Biochemist: The target is the ribonuclease P protein component from Spiroplasma: MKKKYRLLKNYQFEKLIVNGKYVSNQEFFIYYFYRNDKGTIRVGISVPKKRVNKAFIRNKIKRQIKHMLNDVKKEWSIDIVVMVKKNYLNNDYNTNKISLLNLLKKVSMKEENK

The starting minibinder is: HIPSAEEQIEQIKQAIKEGVLKKTLLKMVRDAHKQLIKEYENGLSKKEYRKLWNKILDLPHEVINLPDDPNQ

Here is the predicted structure of the unmutated complex.
């Protein structure tokens, strides 16, 4: 996932948590906010240090999720923070990918129903 | 008197132990973030801001893994 699709600053992440909506399933909890501009998706990924205390494992999970997001449309004016739930650790990559894409499909459908 | 962001973090930890509803806990986390932002705007150091921000960010991870509320 290219750097231009990342949340760029801590204050954007905080504004998303403070002002954004959320959806969740068994593997993920996602804060999201529609920007109403003609920009591209911006993504933050949060993996809990307390539950996943080894940095190389947290970085592996972040790389997996970044790779899953390659299948998501980039011309989407939305900020998201993807938070990993503990059940993520119990599933293989493809199961987690399907879960993530299904959850983001819900977000896309809510935008169309303004 | 409005509790500080650090005090609100402790209140949220206690509320988790008491079995407060998940959606209420998420609102409390949001309110703690809002308070921390106000404290930073009023002169809290960048070092202390980052410390408390990381503590508050850990709380959503604890909350999101709690069992779903029974009346959803």
């Amino acid at each position: 996932m290219k750097k231009k699709y990342r949340l760029l600053k801590n204050y954007q992440f905080e504004k998303l948590i403070v002002n954004g909506k959320y959806v969740s399933n068994q593997e993920f909890f996602i804060y999201y906010f529609y920007r109403n501009d003609k920009g591209t998706i911006r993504v933050g990924i949060s993996v809990p240090k307390k539950r996943v205390n080894k940095a190389f494992i947290r970085n592996k999970i972040k790389r997996q999720i970044k790779h899953m997001l390659n299948d998501v449309k980039k011309e989407w004016s939305i900020d998201i923070v993807v938070m990993v739930k503990k059940n993520y650790l119990n599933n293989d990559y493809n199961t987690n990918k399907i879960s993530l894409l299904n959850l983001l499909k819900k977000v896309s459908m809510k935008e169309e129903n303004k | 008197h409005i509790p500080s962001a650090e005090e609100q973090i402790e209140q949220i930890k206690q509320a988790i132990k008491e079995g407060v509803l998940k959606k209420t806990l998420l609102k409390m986390v949001r309110d703690a973030h809002k308070q921390l932002i106000k404290e930073y705007e009023n002169g809290l150091s960048k070092k202390e801001y980052r410390k408390l921000w990381n503590k508050i960010l850990d709380l959503p991870h604890e909350v999101i893994n709690l069992p779903d509320d029974p009346n959803q």

Structural biologist: All structures and binding outcomes here are computed, not measured.

Biochemist: Is the effect of the binder substitution Tyr49→Phe on affinity positive, negative, or null?

Structural biologist: Negative, by prediction. Tyr49, in helix 3, hydrogen-bonds to target Glu14. Phenylalanine keeps the ring but lacks the hydroxyl, and the mutant has no reliable placement on the target, suggesting that this bond matters.

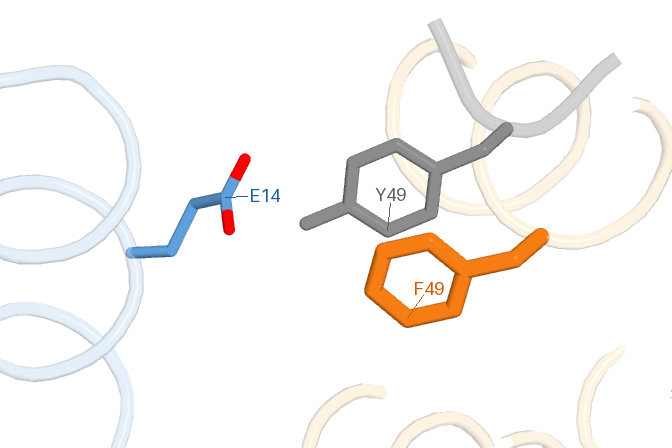
Tyr49→Phe beside target Glu14, with the old side chain gray, the new one orange and target residues blue. These views use one predicted model apiece and draw its polar contacts as dashes; some don't hold up in repeat predictions, and the text doesn't count them.

Biochemist: Is binding better after His61→Met, or not?

Structural biologist: It's predicted to be worse. His61, in helix 3, hydrogen-bonds to target Ser46 and nestles against Ser46, Val47, Pro48 and Met83. Flexible methionine probably replaces neither the polar bond nor the ring's shape, and the docking becomes uncertain.

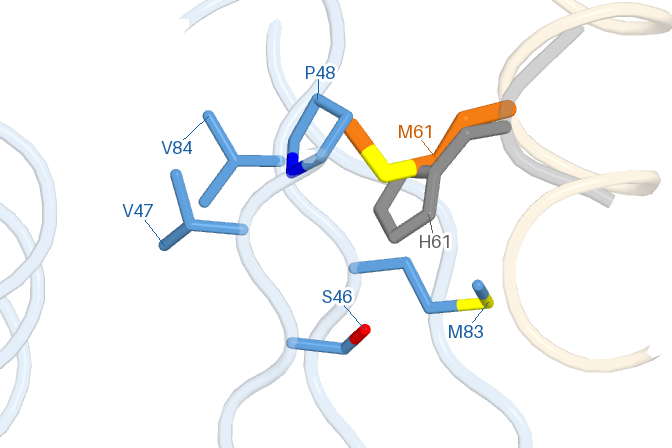
His61→Met laid onto the earlier pose, with target Ser46, Val47, Pro48 and Met83.

Biochemist: What consequence does Glu62→Pro have?

Structural biologist: Modelled binding weakens, and no clear arrangement emerges. Glu62 forms a salt bridge with target Lys50. Proline removes the charge and may also distort helix 3.

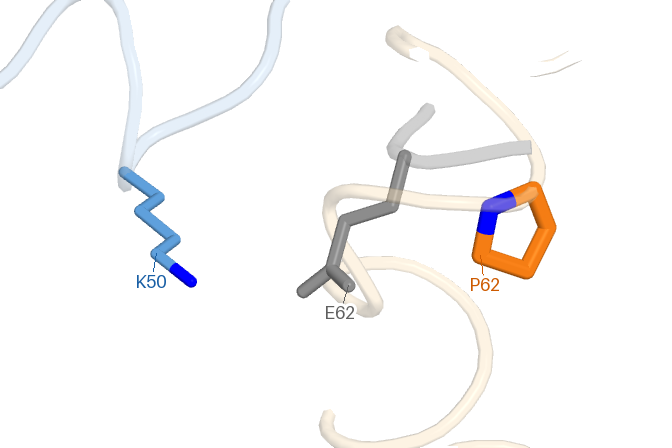
Glu62→Pro laid onto the earlier pose, with target Lys50.

Biochemist: True or false: the Trp53→Phe mutant binds less tightly than the working design.

Structural biologist: False; predicted binding is roughly equal. Either ring, projecting from helix 3, rests against target Phe13 and Glu14, and binder His33 gains contact with that glutamate. The smaller aromatic seems sufficient here, but offers no advantage, so Trp53 stays.

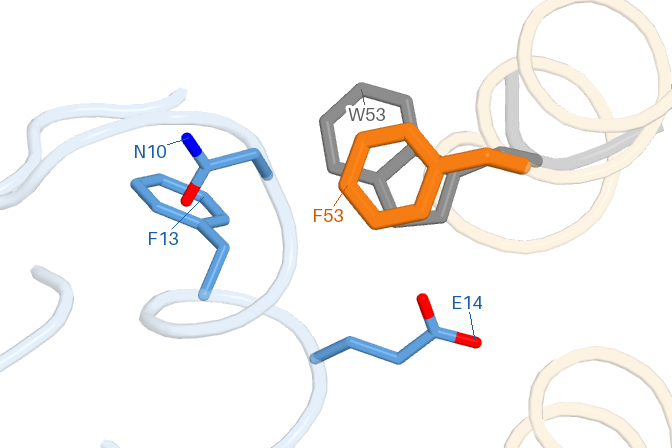
Trp53→Phe with target Asn10, Phe13 and Glu14.

Biochemist: Quick check on Lys38→Asn: gain, loss, or wash?

Structural biologist: A predicted gain, so it enters the working design. Neither residue at this helix 2 position steadily touches the target. Nearby, binder His33 and Leu36 gain contact with target Glu14, the histidine also forming a hydrogen bond. The benefit looks indirect; perhaps shedding a positive charge also suits this lysine-rich target.

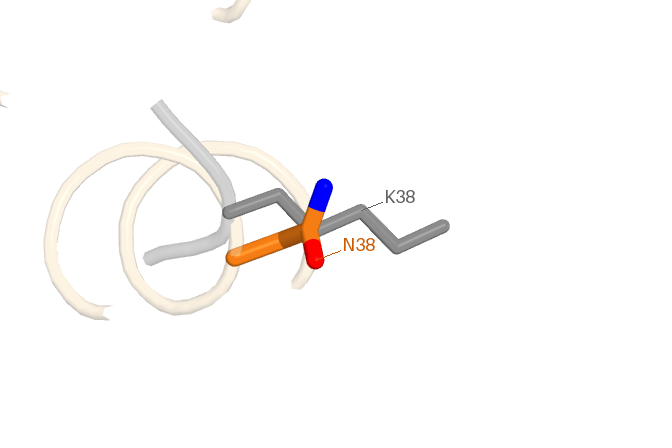
Lys38→Asn, with no target residue close enough to draw.

Biochemist: With Asn38 in place, would Tyr49→Phe make the binder hold on more firmly?

Structural biologist: No, far less firmly, according to the prediction. The hydroxyl that bonds to target Glu14 is again missing, and no dependable complex emerges. A ring alone appears inadequate beside that carboxylate.

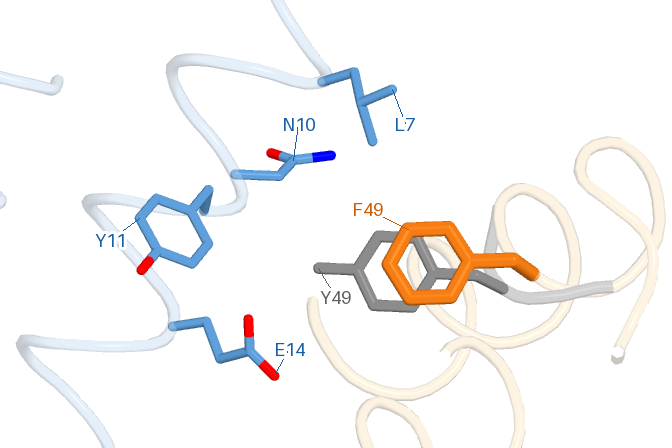
Tyr49→Phe with target Leu7, Asn10, Tyr11 and Glu14.

Biochemist: Is Glu41→Lys positive, negative, or null for affinity?

Structural biologist: The computed effect is negative. Glu41, in helix 2, hydrogen-bonds to target Tyr11, whereas lysine, which cannot accept such a bond, finds no steady partner. Binder His33 and Leu36 also lose their contacts with target Glu14.

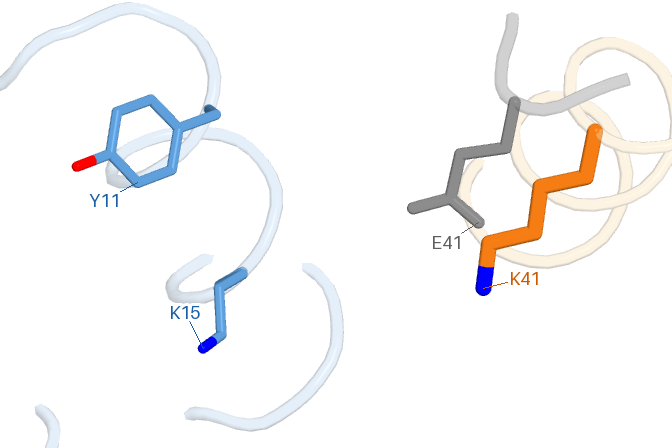
Glu41→Lys with target Tyr11 and Lys15.

Biochemist: Does Leu26→Ile improve binding, or not?

Structural biologist: No, it's predicted to be far worse. Leu26, in helix 2, lies against the target aromatics Tyr22 and Phe29; with isoleucine, the binder's placement is unresolved. Isoleucine is similarly hydrophobic but branches nearer the backbone, which may spoil the fit.

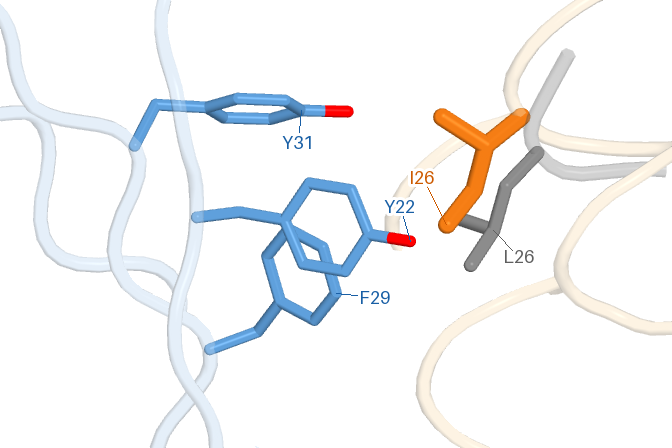
Leu26→Ile with target Tyr22, Phe29 and Tyr31.

Biochemist: What does Trp53→Phe do now that the working design carries Asn38?

Structural biologist: Predicted binding becomes weaker, with no convincing docking. In this background, Trp53 touches and hydrogen-bonds to target Asn10, besides meeting Phe13 and Glu14. Phenylalanine lacks the ring NH, which could explain why a previously tolerated substitution now carries a cost.

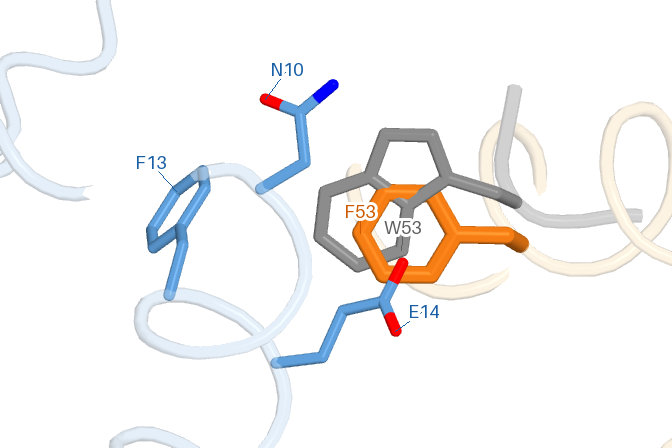
Trp53→Phe with target Asn10, Phe13 and Glu14.

Biochemist: True or false: Glu62→Leu binds less tightly than the working design.

Structural biologist: True, far less tightly in the prediction, and its position is uncertain. Glu62 now only grazes target Lys50, so direct contacts don't explain the size of the loss. Negative charge may help near this basic loop, since proline and leucine both remove it.

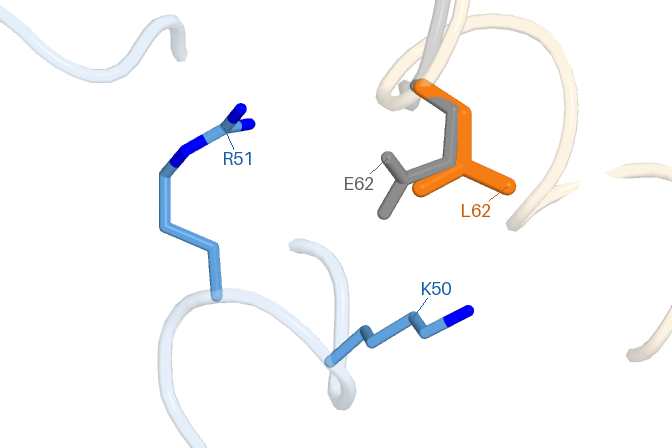
Glu62→Leu with target Lys50 and Arg51.

Biochemist: His61→Ile: gain, loss, or wash?

Structural biologist: A large predicted loss, without a well-defined complex. Isoleucine cannot reproduce the hydrogen bond to target Ser46, and probably fits differently from a flat ring against Val47, Pro48 and Met83. As with methionine, hydrophobicity seems insufficient.

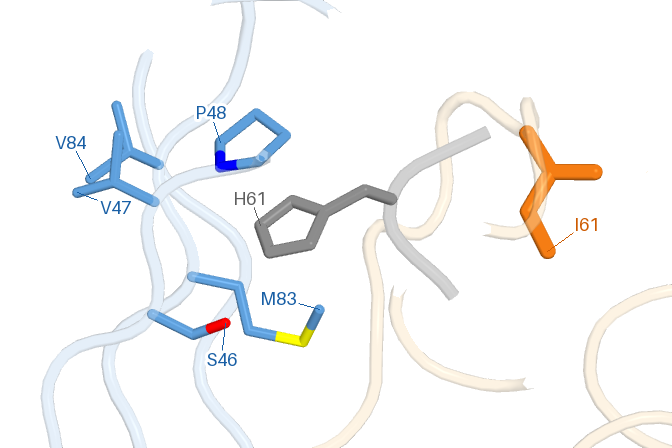
His61→Ile laid onto the earlier pose, with target Ser46, Val47, Pro48 and Met83.

Biochemist: Would Leu26→Tyr give a firmer hold?

Structural biologist: No, a far weaker one is expected. An aromatic might seem a natural partner for target Tyr22 and Phe29, but this mutant cannot be placed reliably. Tyrosine may be too bulky or polar for the space leucine occupies.

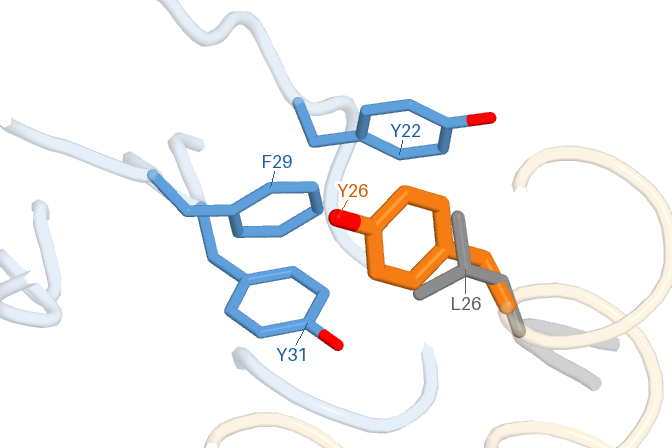
Leu26→Tyr with target Tyr22, Phe29 and Tyr31.

Biochemist: Is the effect of Ile64→Thr positive, negative, or null?

Structural biologist: Negative, as modelled. Ile64, in helix 3, sits against target Phe29, Met83 and Lys85. Threonine keeps no steady contact, and the binder docks differently. A smaller, polar side chain presumably covers this largely hydrophobic patch poorly.

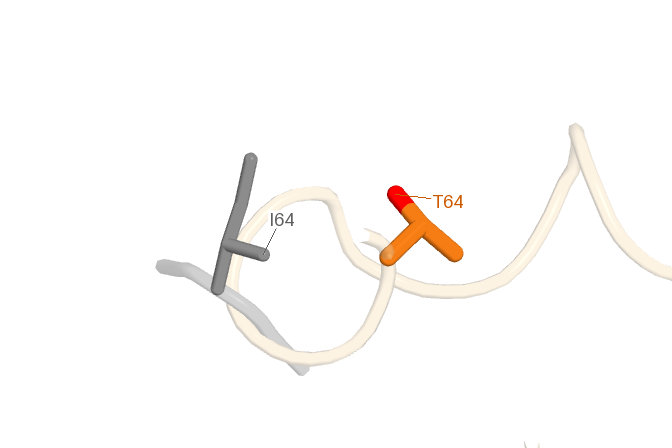
Ile64→Thr with the old binder laid onto the new pose and no target residue close enough to draw.

Biochemist: Is binding better after Leu26→Ser, or not?

Structural biologist: No, computed binding is much weaker, with no settled arrangement. Small, polar serine probably cannot cover target Tyr22 and Phe29. Together, the three replacements suggest that this site needs leucine's shape as well as its hydrophobicity.

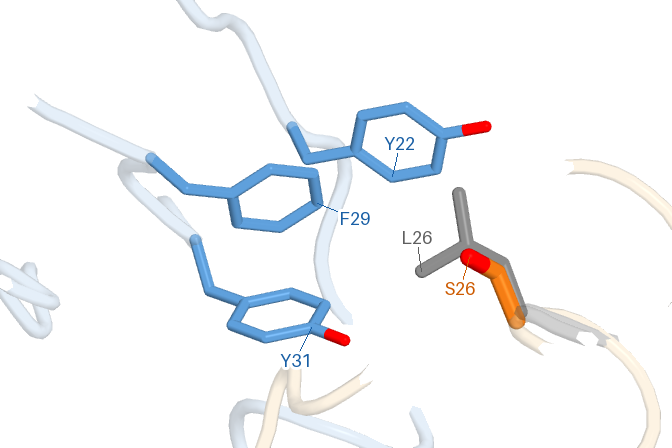
Leu26→Ser laid onto the earlier pose, with target Tyr22, Phe29 and Tyr31.

Biochemist: What consequence does Lys22→His have?

Structural biologist: Predicted binding becomes weaker. Lys22, in helix 2, lies near target Lys85, so removing its charge might relieve repulsion. Yet histidine finds no lasting contact, the binder shifts, and its His33 and Leu36 leave target Glu14. The contacts don't reveal why lysine is preferred.

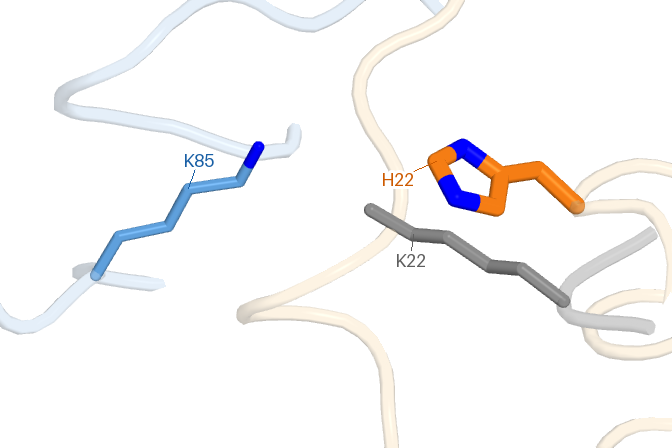
Lys22→His with target Lys85.

Biochemist: True or false: the His33→Asn mutant binds less tightly than the working design.

Structural biologist: True, by prediction. His33, in helix 2, hydrogen-bonds to target Glu14 and touches Ile17; asparagine meets target Val18 instead. Binder Tyr49 gains packing with target Glu14, but binder Leu36, Ile37 and Glu41 lose target Glu14, Lys15 and Tyr11, respectively. The cost may be spread along the helix.

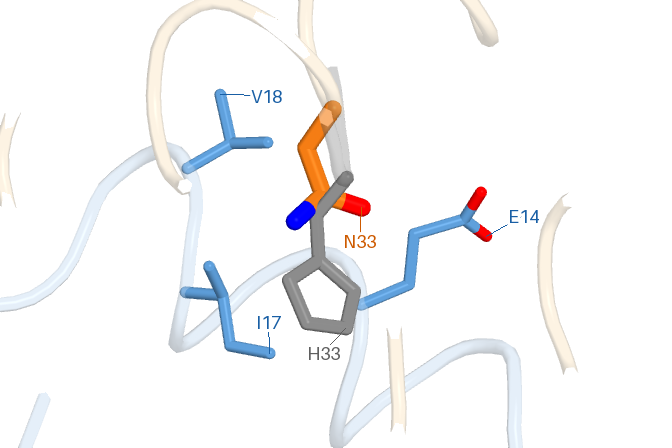
His33→Asn with target Glu14, Ile17 and Val18.

Biochemist: And Pro60→Leu: gain, loss, or wash?

Structural biologist: A large predicted gain, and it joins the working design. Pro60 touches target Met83; leucine keeps that contact and reaches target Tyr31. It probably fills this hydrophobic site better and may regularize helix 3. Binder Arg30 and Tyr49 add packing with target Asn19 and Glu14, respectively, although His33 loses target Glu14 and Ile17.

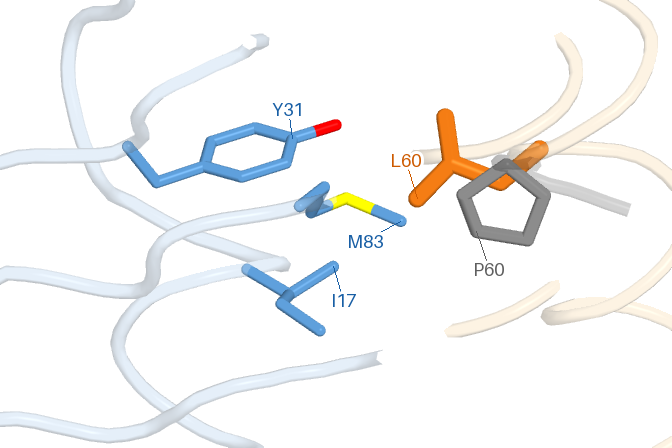
Pro60→Leu with target Ile17, Tyr31 and Met83.

Biochemist: Next to Leu60, would His61→Ile make the binder hold on more firmly?

Structural biologist: No, less firmly, as computed. Of histidine's target partners, isoleucine retains only Pro48, losing Val47, Met83 and the Ser46 hydrogen bond. Binder Arg30 also loses target Asn19. New contacts from binder His33 and Trp53 to target Val18, and from Asn65 to target Arg51, apparently don't compensate.

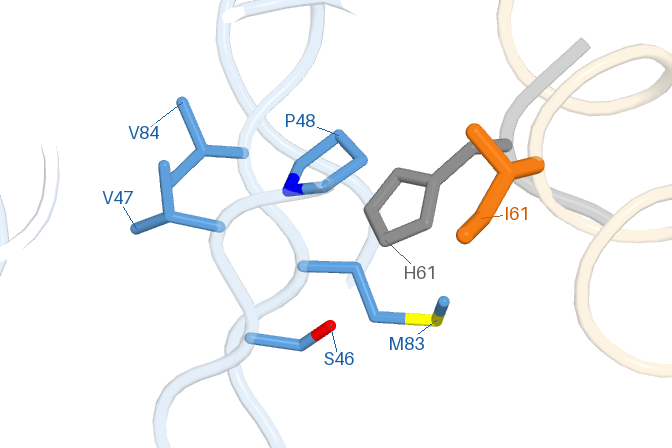
His61→Ile with target Ser46, Val47, Pro48 and Met83.

Biochemist: Which design is best overall?

Structural biologist: The one carrying Lys38→Asn and Pro60→Leu, with a confidently modelled interface and far better predicted binding than the start: HIPSAEEQIEQIKQAIKEGVLKKTLLKMVRDAHKQLINEYENGLSKKEYRKLWNKILDLLHEVINLPDDPNQ

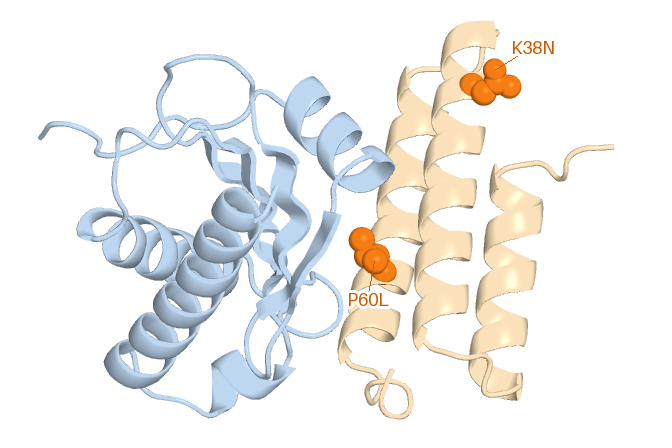
The final complex, with the target pale blue, the binder pale orange, and binder Asn38 and Leu60 as orange spheres.

Biochemist: So what does this target want from a binder?

Structural biologist: The predictions favor well-fitted aliphatic side chains on its hydrophobic surface: Leu26 against target Tyr22 and Phe29, Leu60 against target Tyr31 and Met83, and Ile64 against target Phe29 and Met83. Around these, they favor rings that can hydrogen-bond: His61 for target Ser46, Tyr49 for target Glu14, and tryptophan as the safer choice at 53. Binder Arg30 and Asn65 bond to the target backbone, and Arg50 pairs with target Glu14, though no mutant tests them.

The predictions also favor Asn38 and retaining Lys22, His33, Glu41 and Glu62 in the binder. They argue against stripping hydrogen-bonding groups from the rings, reshaping Leu26, making position 64 small and polar, or placing proline at 60 or 62.